# Fitting an antibody to a stress-response barrel protein

An arginine on a surface loop is the landmark of this site, offering a positive charge and a long side chain to pack against. It belongs to a stress-response A/B barrel domain-containing protein from an unclassified Polynucleobacter, and the binder is an antibody Fv. All structures and binding effects here are computed, not measured.

The target sequence: MKSTVANVAGYHHVSIYQLLPTALGASRTENTVKLRNWLNQIVANSPEIIGFELIQGNDSSDSANNILMRVVYRNTDGLAKTRSNPEHQKMMAWFSQVSDSKRMNVDYWVSA

The starting antibody: VH: QVQLLESGAELARPGASVKLSCKASGYTFSGFFMQWVRQRPGQGLEWIGAILPNNGITRYSQKFKGKATLTADTSSSTASMQLSSLASEDSAVYYCARLGEALDYWGQGTSVTVSS VL: DIQMTQSPSSLSASLGGKVTITCKANQDISSYLAWYQHKPGKGPRLLIYYADKLASGISSRFSGSGSGRDYSFSISNLEPEDAATYYCLQDYSYPFTFGGGTKLEIK

A model of the two together, with the target as the first chain:
């Protein structure tokens, strides 16, 4: 019935993480905007990525400030291609300074 | 089944603008990049640009920056391309195509003719 | 920008025969290469993706091969419906670029 990026056929990389309340002289809100903009630029230059969403969790003690990121790649070679992209590497270095170290990831195929 | 239905032929004068549409069905429209490609008479295929409908991310060929503007309306599952400041060189057939494992589904094409 | 050189530009062949078309990139494109059939009045049709993967619903008479910069596409047991223009596309990086095309005539 309802279609989402989660149902897109491809190789899915799903991350759940939280940004720090303050990092590098900026608030969580400011760093979230920077993250979105940087991810959008990478996605726009990465034809190996066929789907993308970034979902903020509702405020609560269990989901407060959690972000769910889904990147759908054409295949596993696509994930490797993105990881070798210098702009992505630069973003990840910045991300390590503004995020909680408790990031969780899962990768899996969704078949057509 | 996946289908992309493009709008009808356009006849325009130099300097005008046209807006072409591509209505998608049979798949999650918002979740796939939509691409635009053209073919001028007697020429091969040229890539114009891409849009991801769920957040409006766009990428343009350098040649078409300022010429083409891509938009998407997820509520109607419709991607659109506006071509501005039309000139005779813009006369072509314009295709939309979905990016999956490749450009796997294409529209029938919309003919644009620019004449004085 | 990645340039694609497609050969030959035109080709004539007999029913039941086999043809081979090539595309060469000016840099390594890591098998991000697709092949399309294009007939007048219709949108292009995907035949082969990622250099050698057969697209859904496409006859196994169509095949692709290659890596790096050099790619080939073949049609076996030619049928009248195979008369068309064929294009390669690199989808490794933006901007996507097509080969110049090969017009196939069936005699």
């Amino acid at each position: 019935m309802k279609s989402t990026v989660a149902n897109v056929a491809g190789y899915h990389h799903v991350s759940i993480y939280q940004l720090l309340p303050t990092a590098l002289g900026a608030s969580r809100t400011e760093n979230t905007v920077k993250l979105r903009n940087w991810l959008n630029q990478i996605v726009a230059n990465s034809p190996e990525i066929i789907g993308f969403e970034l979902i903020q969790g509702n405020d609560s003690s269990d989901s407060a400030n959690n972000i769910l990121m889904r990147v759908v790649y054409r295949n596993t070679d696509g994930l490797a291609k993105t990881r070798s992209n210098p702009e992505h590497q630069k973003m990840m270095a910045w991300f390590s300074q503004v995020s909680d170290s408790k990031r969780m990831n899962v990768d899996y195929w969704v078949s057509a | 089944q996946v289908q992309l239905l493009e709008s009808g032929a356009e006849l325009a004068r130099p300097g005008a603008s046209v807006k072409l549409s591509c209505k998608a069905s049979g798949y999650t429209f918002s979740g796939f990049f939509m691409q635009w490609v053209r073919q001028r008479p007697g020429q091969g295929l040229e890539w114009i640009g891409a849009i991801l409908p769920n957040n409006g991310i766009t990428r343009y060929s350098q040649k078409f920056k300022g010429k083409a503007t891509l938009t998407a309306d997820t509520s109607s599952s419709t991607a659109s391309m506006q071509l501005s400041s039309l000139a005779s060189e813009d006369s072509a057939v314009y295709y939309c195509a979905r990016l999956g494992e490749a450009l796997d589904y294409w529209g029938q094409g919309t003919s644009v003719t620019v004449s004085s | 920008d990645i340039q694609m050189t497609q050969s030959p530009s035109s080709l004539s062949a007999s029913l039941g025969g086999k043809v081979t078309i090539t595309c060469k990139a000016n840099q390594d494109i890591s098998s991000y290469l697709a092949w399309y059939q294009h007939k007048p009045g219709k949108g292009p049709r995907l035949l082969i993706y990622y250099a050698d993967k057969l697209a859904s619903g496409i006859s196994s008479r169509f095949s692709g091969s290659g890596s790096g910069r050099d790619y080939s596409f073949s049609i076996s047991n030619l049928e009248p419906e195979d008369a068309a223009t064929y294009y390669c596309l690199q989808d490794y990086s933006y901007p996507f670029t097509f080969g110049g095309g090969t017009k196939l005539e069936i005699k």

H: and L: mark the antibody's heavy and light chains, and target residues have no prefix. Numbering is sequential along each chain. Each design is made from the best so far, called the reference, and compared with it.

## The target's N-terminal stretch and the P47 loop

What does H:T28A do? The threonine, in CDR-H1, rests against S3 and T4. Predicted affinity stays about the same. Alanine makes no lasting contact, and the H:E101 backbone hydrogen bond to R74 also disappears, so neither interaction seems essential.

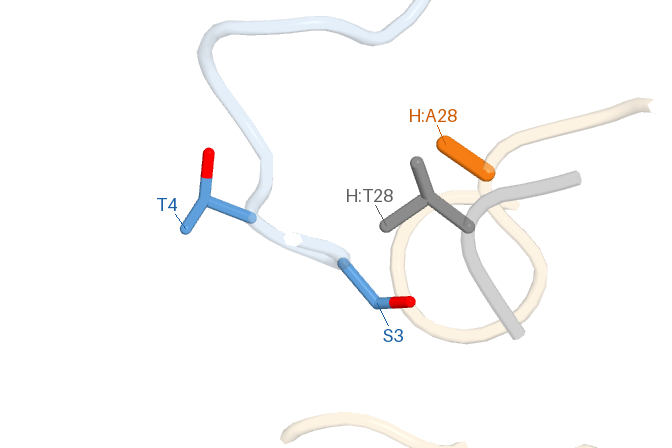
H:T28A beside S3 and T4, with the old side chain gray, the new one orange and target residues blue. In every panel, a dashed line is a polar contact in that particular model; the text goes by what most predictions agree on, which may be fewer bonds.

How does L:Y94S fare? This CDR-L3 tyrosine covers A44, N45 and P47, where a helix gives way to a loop. Predicted affinity decreases sharply, and the complex cannot be modelled with confidence. Serine is probably too small to replace the ring's broad surface.

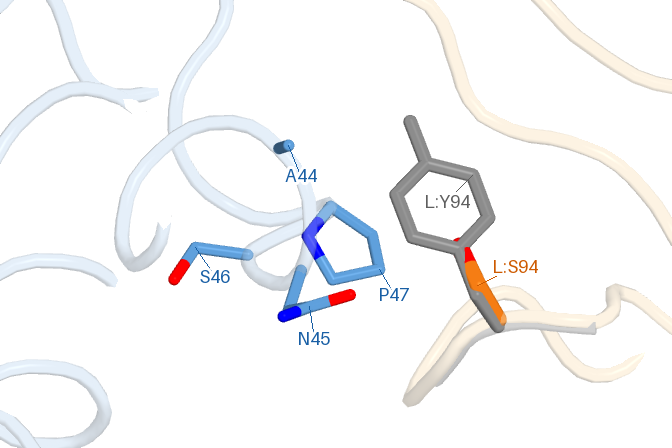
L:Y94S with A44, N45, S46 and P47.

What happens when CDR-H3 gains a side chain through H:G100H? The glycine only grazes I50 and R74. Predicted affinity is essentially unchanged. Histidine packs against A9 and I50 and hydrogen-bonds to the A9 backbone, while H:T28 leaves S3. The new contacts bring no evident benefit, and the starting antibody remains the reference.

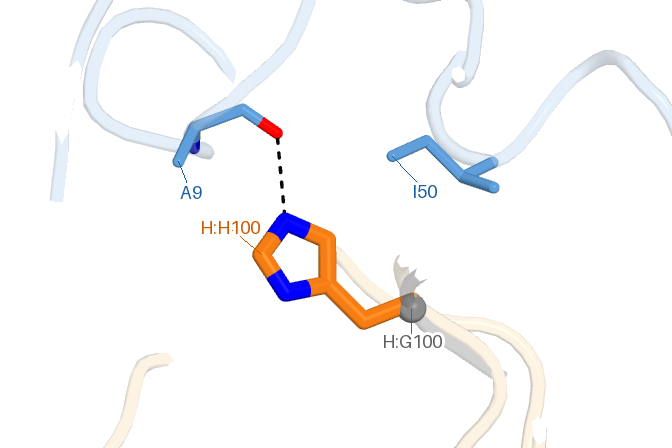
H:G100H with A9 and I50.

## CDR-H2 and the helix it faces

Can histidine stand in for arginine in H:R59H? The arginine hydrogen-bonds to N45 at the end of the helix. The result is a large decrease in predicted affinity, with no reliable binding arrangement. Histidine can form hydrogen bonds too, but may lack the reach.

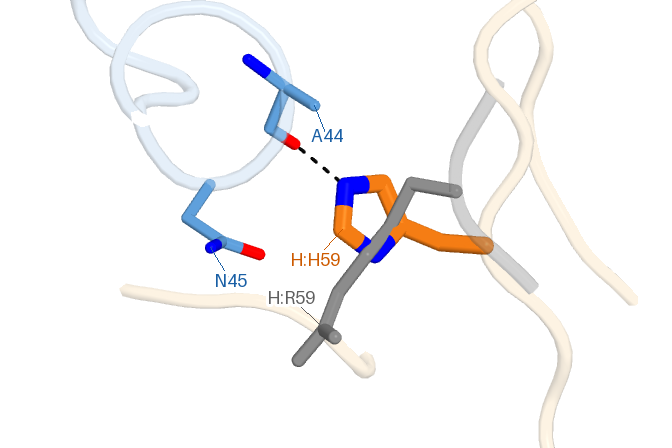
H:R59H near A44 and N45.

What about H:I57S, two positions away? Isoleucine lies on the helix face formed by N40, V43 and A44. Predicted affinity decreases steeply, and the antibody's placement becomes uncertain. A small polar side chain likely leaves this largely nonpolar patch uncovered.

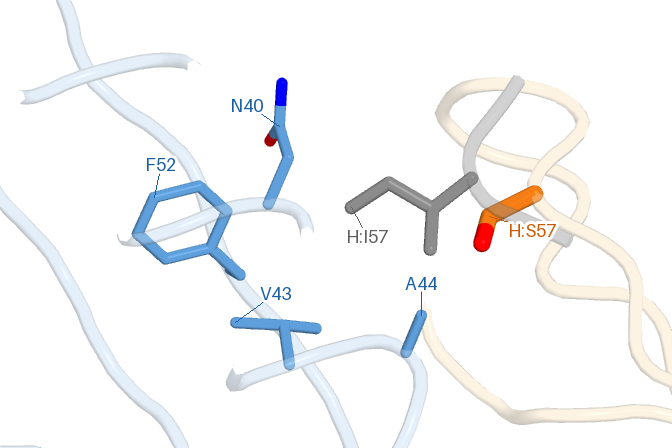
H:I57S with N40, V43, A44 and F52.

## The target's charged side chains

How does K81 take to L:Y92D? The CDR-L3 tyrosine packs against this lysine and hydrogen-bonds to it through its own backbone. Predicted affinity holds steady. Aspartate keeps the backbone bond and trades packing for a salt bridge. Elsewhere, H:F33 meets I49, H:L52 meets F52 and L:Y32 bonds to N75. An exposed ion pair may simply be worth no more than the packing it replaces.

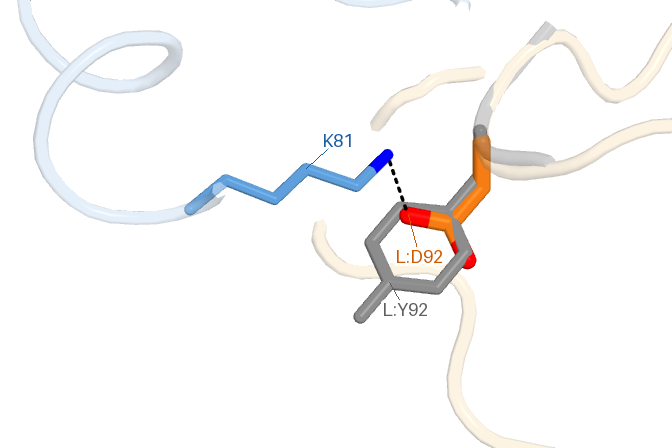
L:Y92D beside K81.

What comes of placing a positive charge opposite D77 with L:Y50R? The CDR-L2 tyrosine hydrogen-bonds to that aspartate. There is little change in predicted affinity. Arginine forms a salt bridge, L:Y32 gains a bond to N75, and H:T28 loses S3. Either kind of polar partner appears to suit D77.

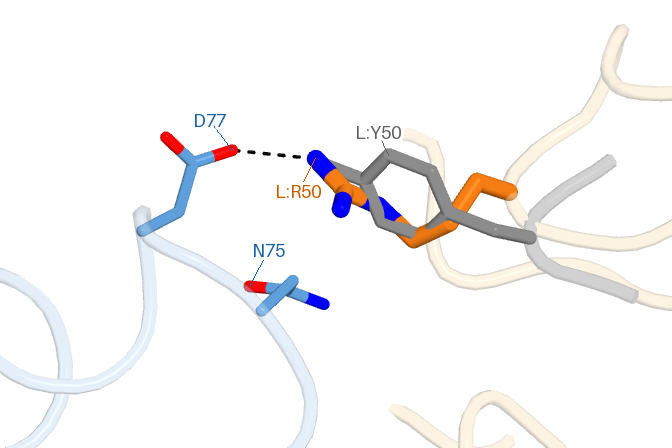
L:Y50R with N75 and D77.

What does H:N55E change in CDR-H2? The asparagine lightly brushes N40 and F52. Predicted affinity increases, and this design becomes the reference. Glutamate forms a salt bridge with R36, packs against F52 and E53, and hydrogen-bonds to the L54 backbone. H:L52 and H:I57 also settle against F52. Its length and charge probably let a nearly idle position engage both helix and strand.

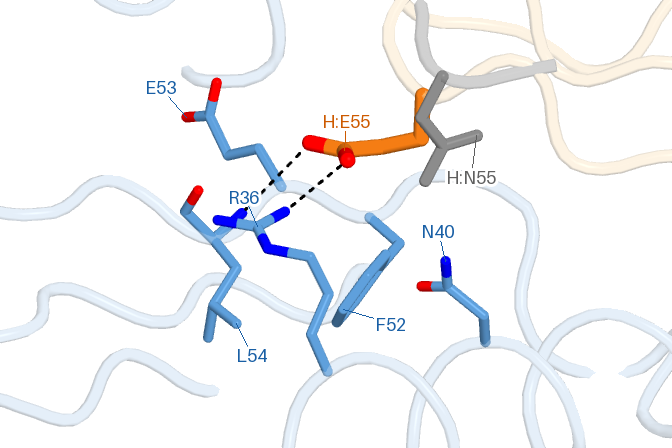
H:N55E among R36, N40, F52, E53 and L54.

Does side-chain length matter in L:D91E? This CDR-L3 aspartate holds R74, the landmark arginine, through a salt bridge, packing and a backbone hydrogen bond. Predicted affinity remains level with the reference. Glutamate loses the backbone bond but keeps the rest, which seems sufficient.

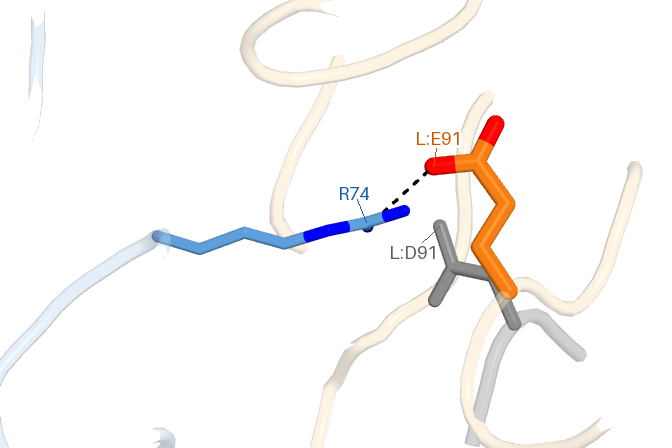
L:D91E beside R74.

And L:D91Y, which offers R74 a ring in place of that same aspartate? Predicted affinity decreases greatly. Tyrosine packs against R74, and the H:G100 backbone bonds to the arginine, but the salt bridge is gone. H:F33 and H:L99 lose I50, and L:Y32 loses its bond to the G78 backbone. Since glutamate is tolerated, the missing charge is a likely cause, perhaps compounded by the ring's bulk.

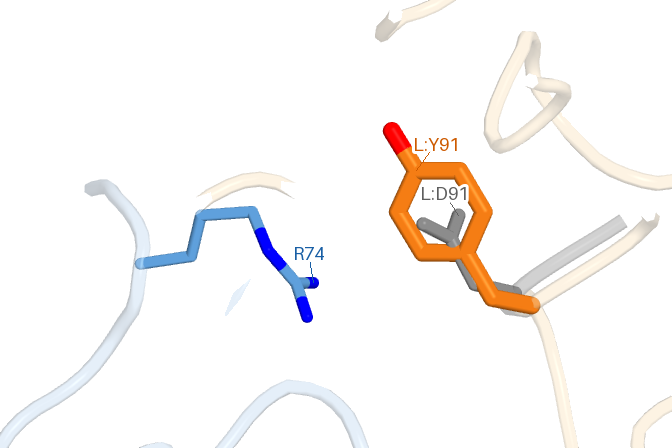
L:D91Y beside R74.

## Around P47 and R74

Can a flexible, nonpolar side chain serve in L:Y94M? The tyrosine spans A44, N45 and P47. Predicted affinity decreases, though less than with serine. Methionine retains N45 and P47 but gives up A44, which H:R59 now touches, and L:Y32 loses R74 and G78. The series suggests that nonpolar bulk helps and that a flat ring covers this corner best.

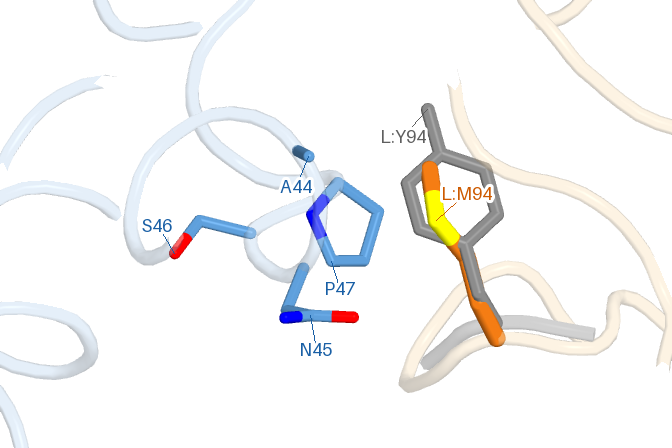
L:Y94M with A44, N45, S46 and P47.

How does H:R59Y handle N45, the arginine's hydrogen-bond partner? It brings a large decrease in predicted affinity. Tyrosine hardly reaches A44 or N45. H:F32 and H:F33 gain contacts with I50, but H:E55 loses its bond to L54, H:I57 leaves F52 and L:Y32 releases G78. As with histidine, a rigid ring seems unable to reproduce what the long, charged arginine supplies.

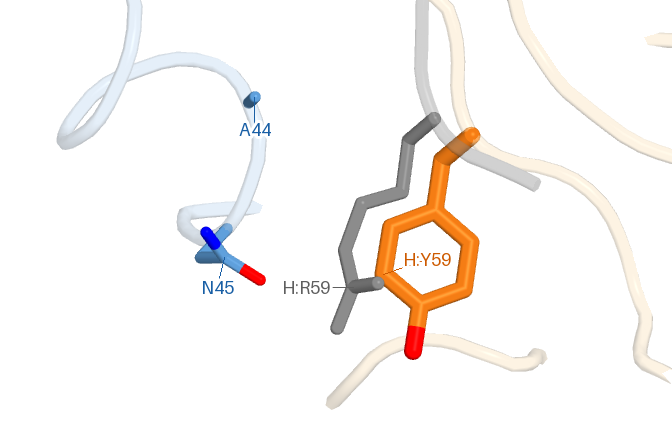
H:R59Y near A44 and N45.

What follows from L:Y32L in CDR-L1? The tyrosine packs against R74 and K81 and hydrogen-bonds to the G78 backbone. Predicted affinity decreases. Leucine makes only glancing contact with R74, presumably because it has neither the ring's reach nor a hydroxyl for this polar neighborhood.

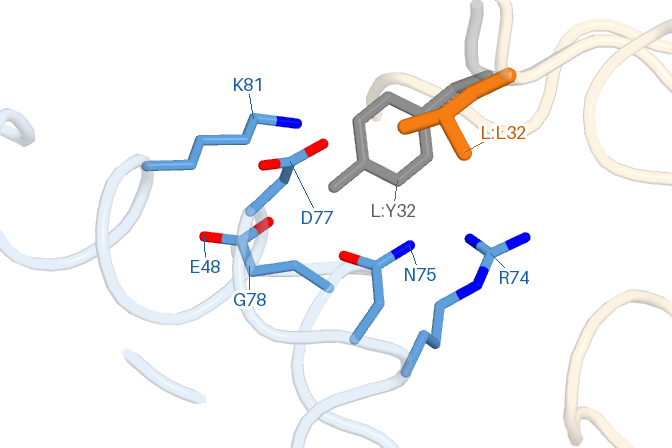
L:Y32L with E48, R74, N75, D77, G78 and K81.

What does the reverse kind of substitution, H:L99F, do in CDR-H3? The leucine touches I50. Here predicted affinity increases, making this design, which also carries H:N55E, the reference. Phenylalanine keeps I50 and extends to P47 and R74, while L:Y32 gains a hydrogen bond to N75. The larger ring probably fills space that leucine leaves open.

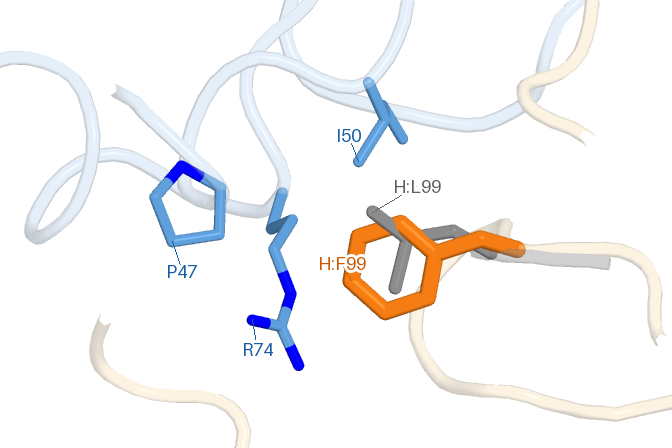
H:L99F among P47, I50 and R74.

## The heavy chain from V43 to G10

How does H:I57T, which keeps a branched side chain, compare? In the reference, isoleucine contacts N40, V43, A44 and F52. Predicted affinity decreases sharply. Threonine and H:E55 both hydrogen-bond to N40, but position 57 loses V43 and F52. Together with the serine result, this suggests that hydrophobic coverage matters more here than added hydrogen bonds.

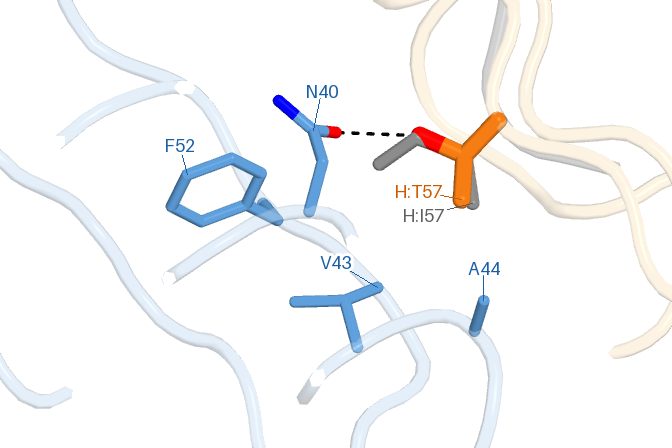
H:I57T with N40, V43, A44 and F52.

What is the effect of H:F33A? This CDR-H1 ring sits against V43 and I50. A steep decrease in predicted affinity follows. Alanine keeps no consistent contact, H:F99 loses I50, and the hydrogen bonds from H:N54 to the F52 backbone and from L:Y32 to N75 vanish. The ring likely both covers a hydrophobic patch and steadies its neighbors.

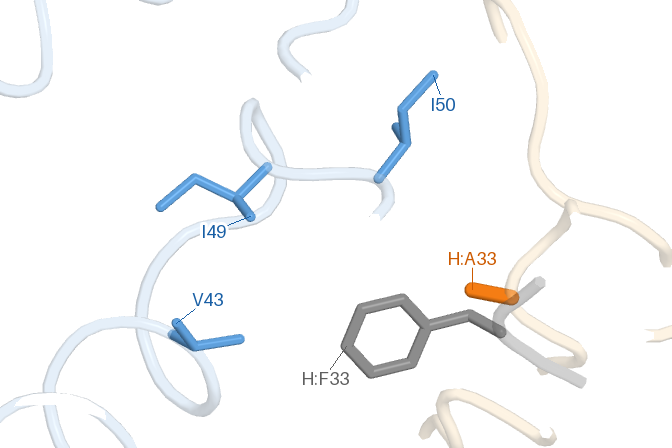
H:F33A with V43, I49 and I50.

What does H:E101F do beside R74? The CDR-H3 glutamate hydrogen-bonds to the arginine through its backbone, without forming a salt bridge. Predicted affinity increases, and the substitution joins the reference. Phenylalanine preserves the backbone bond and packs against A9, G10 and R74. It apparently turns an underused side chain into useful surface, with the small A9 and G10 leaving room for a ring.

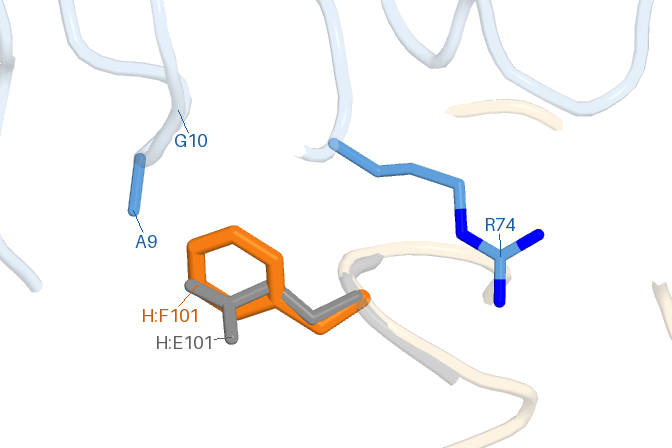
H:E101F with A9, G10 and R74.

## What this target wants

The best design combines H:N55E, H:L99F and H:E101F. Its predicted affinity is far above that of the starting antibody, and its interface is modelled with confidence.

The final sequence: VH: QVQLLESGAELARPGASVKLSCKASGYTFSGFFMQWVRQRPGQGLEWIGAILPNEGITRYSQKFKGKATLTADTSSSTASMQLSSLASEDSAVYYCARFGFALDYWGQGTSVTVSS VL: DIQMTQSPSSLSASLGGKVTITCKANQDISSYLAWYQHKPGKGPRLLIYYADKLASGISSRFSGSGSGRDYSFSISNLEPEDAATYYCLQDYSYPFTFGGGTKLEIK

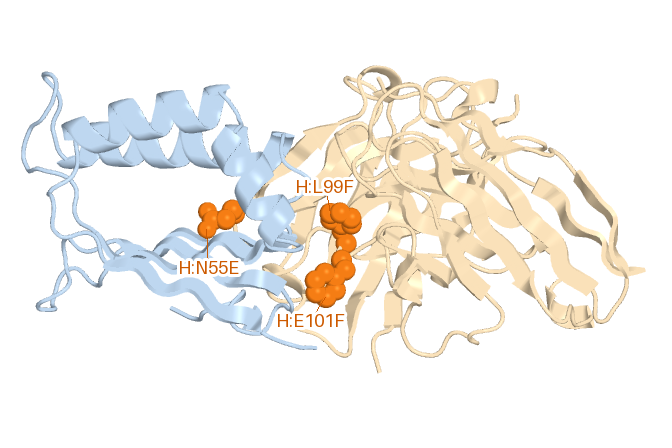
The whole final complex, with the target pale blue, the antibody pale orange and the substituted side chains as orange spheres.

Around R74, the predictions favor an acid at L:91, either aspartate or glutamate, along with phenylalanines at H:99 and H:101 and tyrosine at L:32. The neighboring nonpolar surface calls for substantial side chains: phenylalanine at H:33 over V43 and I50, isoleucine at H:57 over V43, A44 and F52, and tyrosine at L:94 over A44, N45 and P47. The favored polar partners are long ones, with glutamate at H:55 reaching R36 and the L54 backbone, and arginine at H:59 reaching N45.

The same predictions argue against shrinking H:33, H:57 or L:94, trading the L:32 or L:94 ring for an aliphatic side chain, or putting a ring at H:59 or L:91. H:28, H:100, L:50 and L:92 each tolerate the substitution tried, but new salt bridges to D77 or K81 offer no clear gain. The modelled improvements come where a lightly engaged side chain is replaced by one that meets several target residues at once.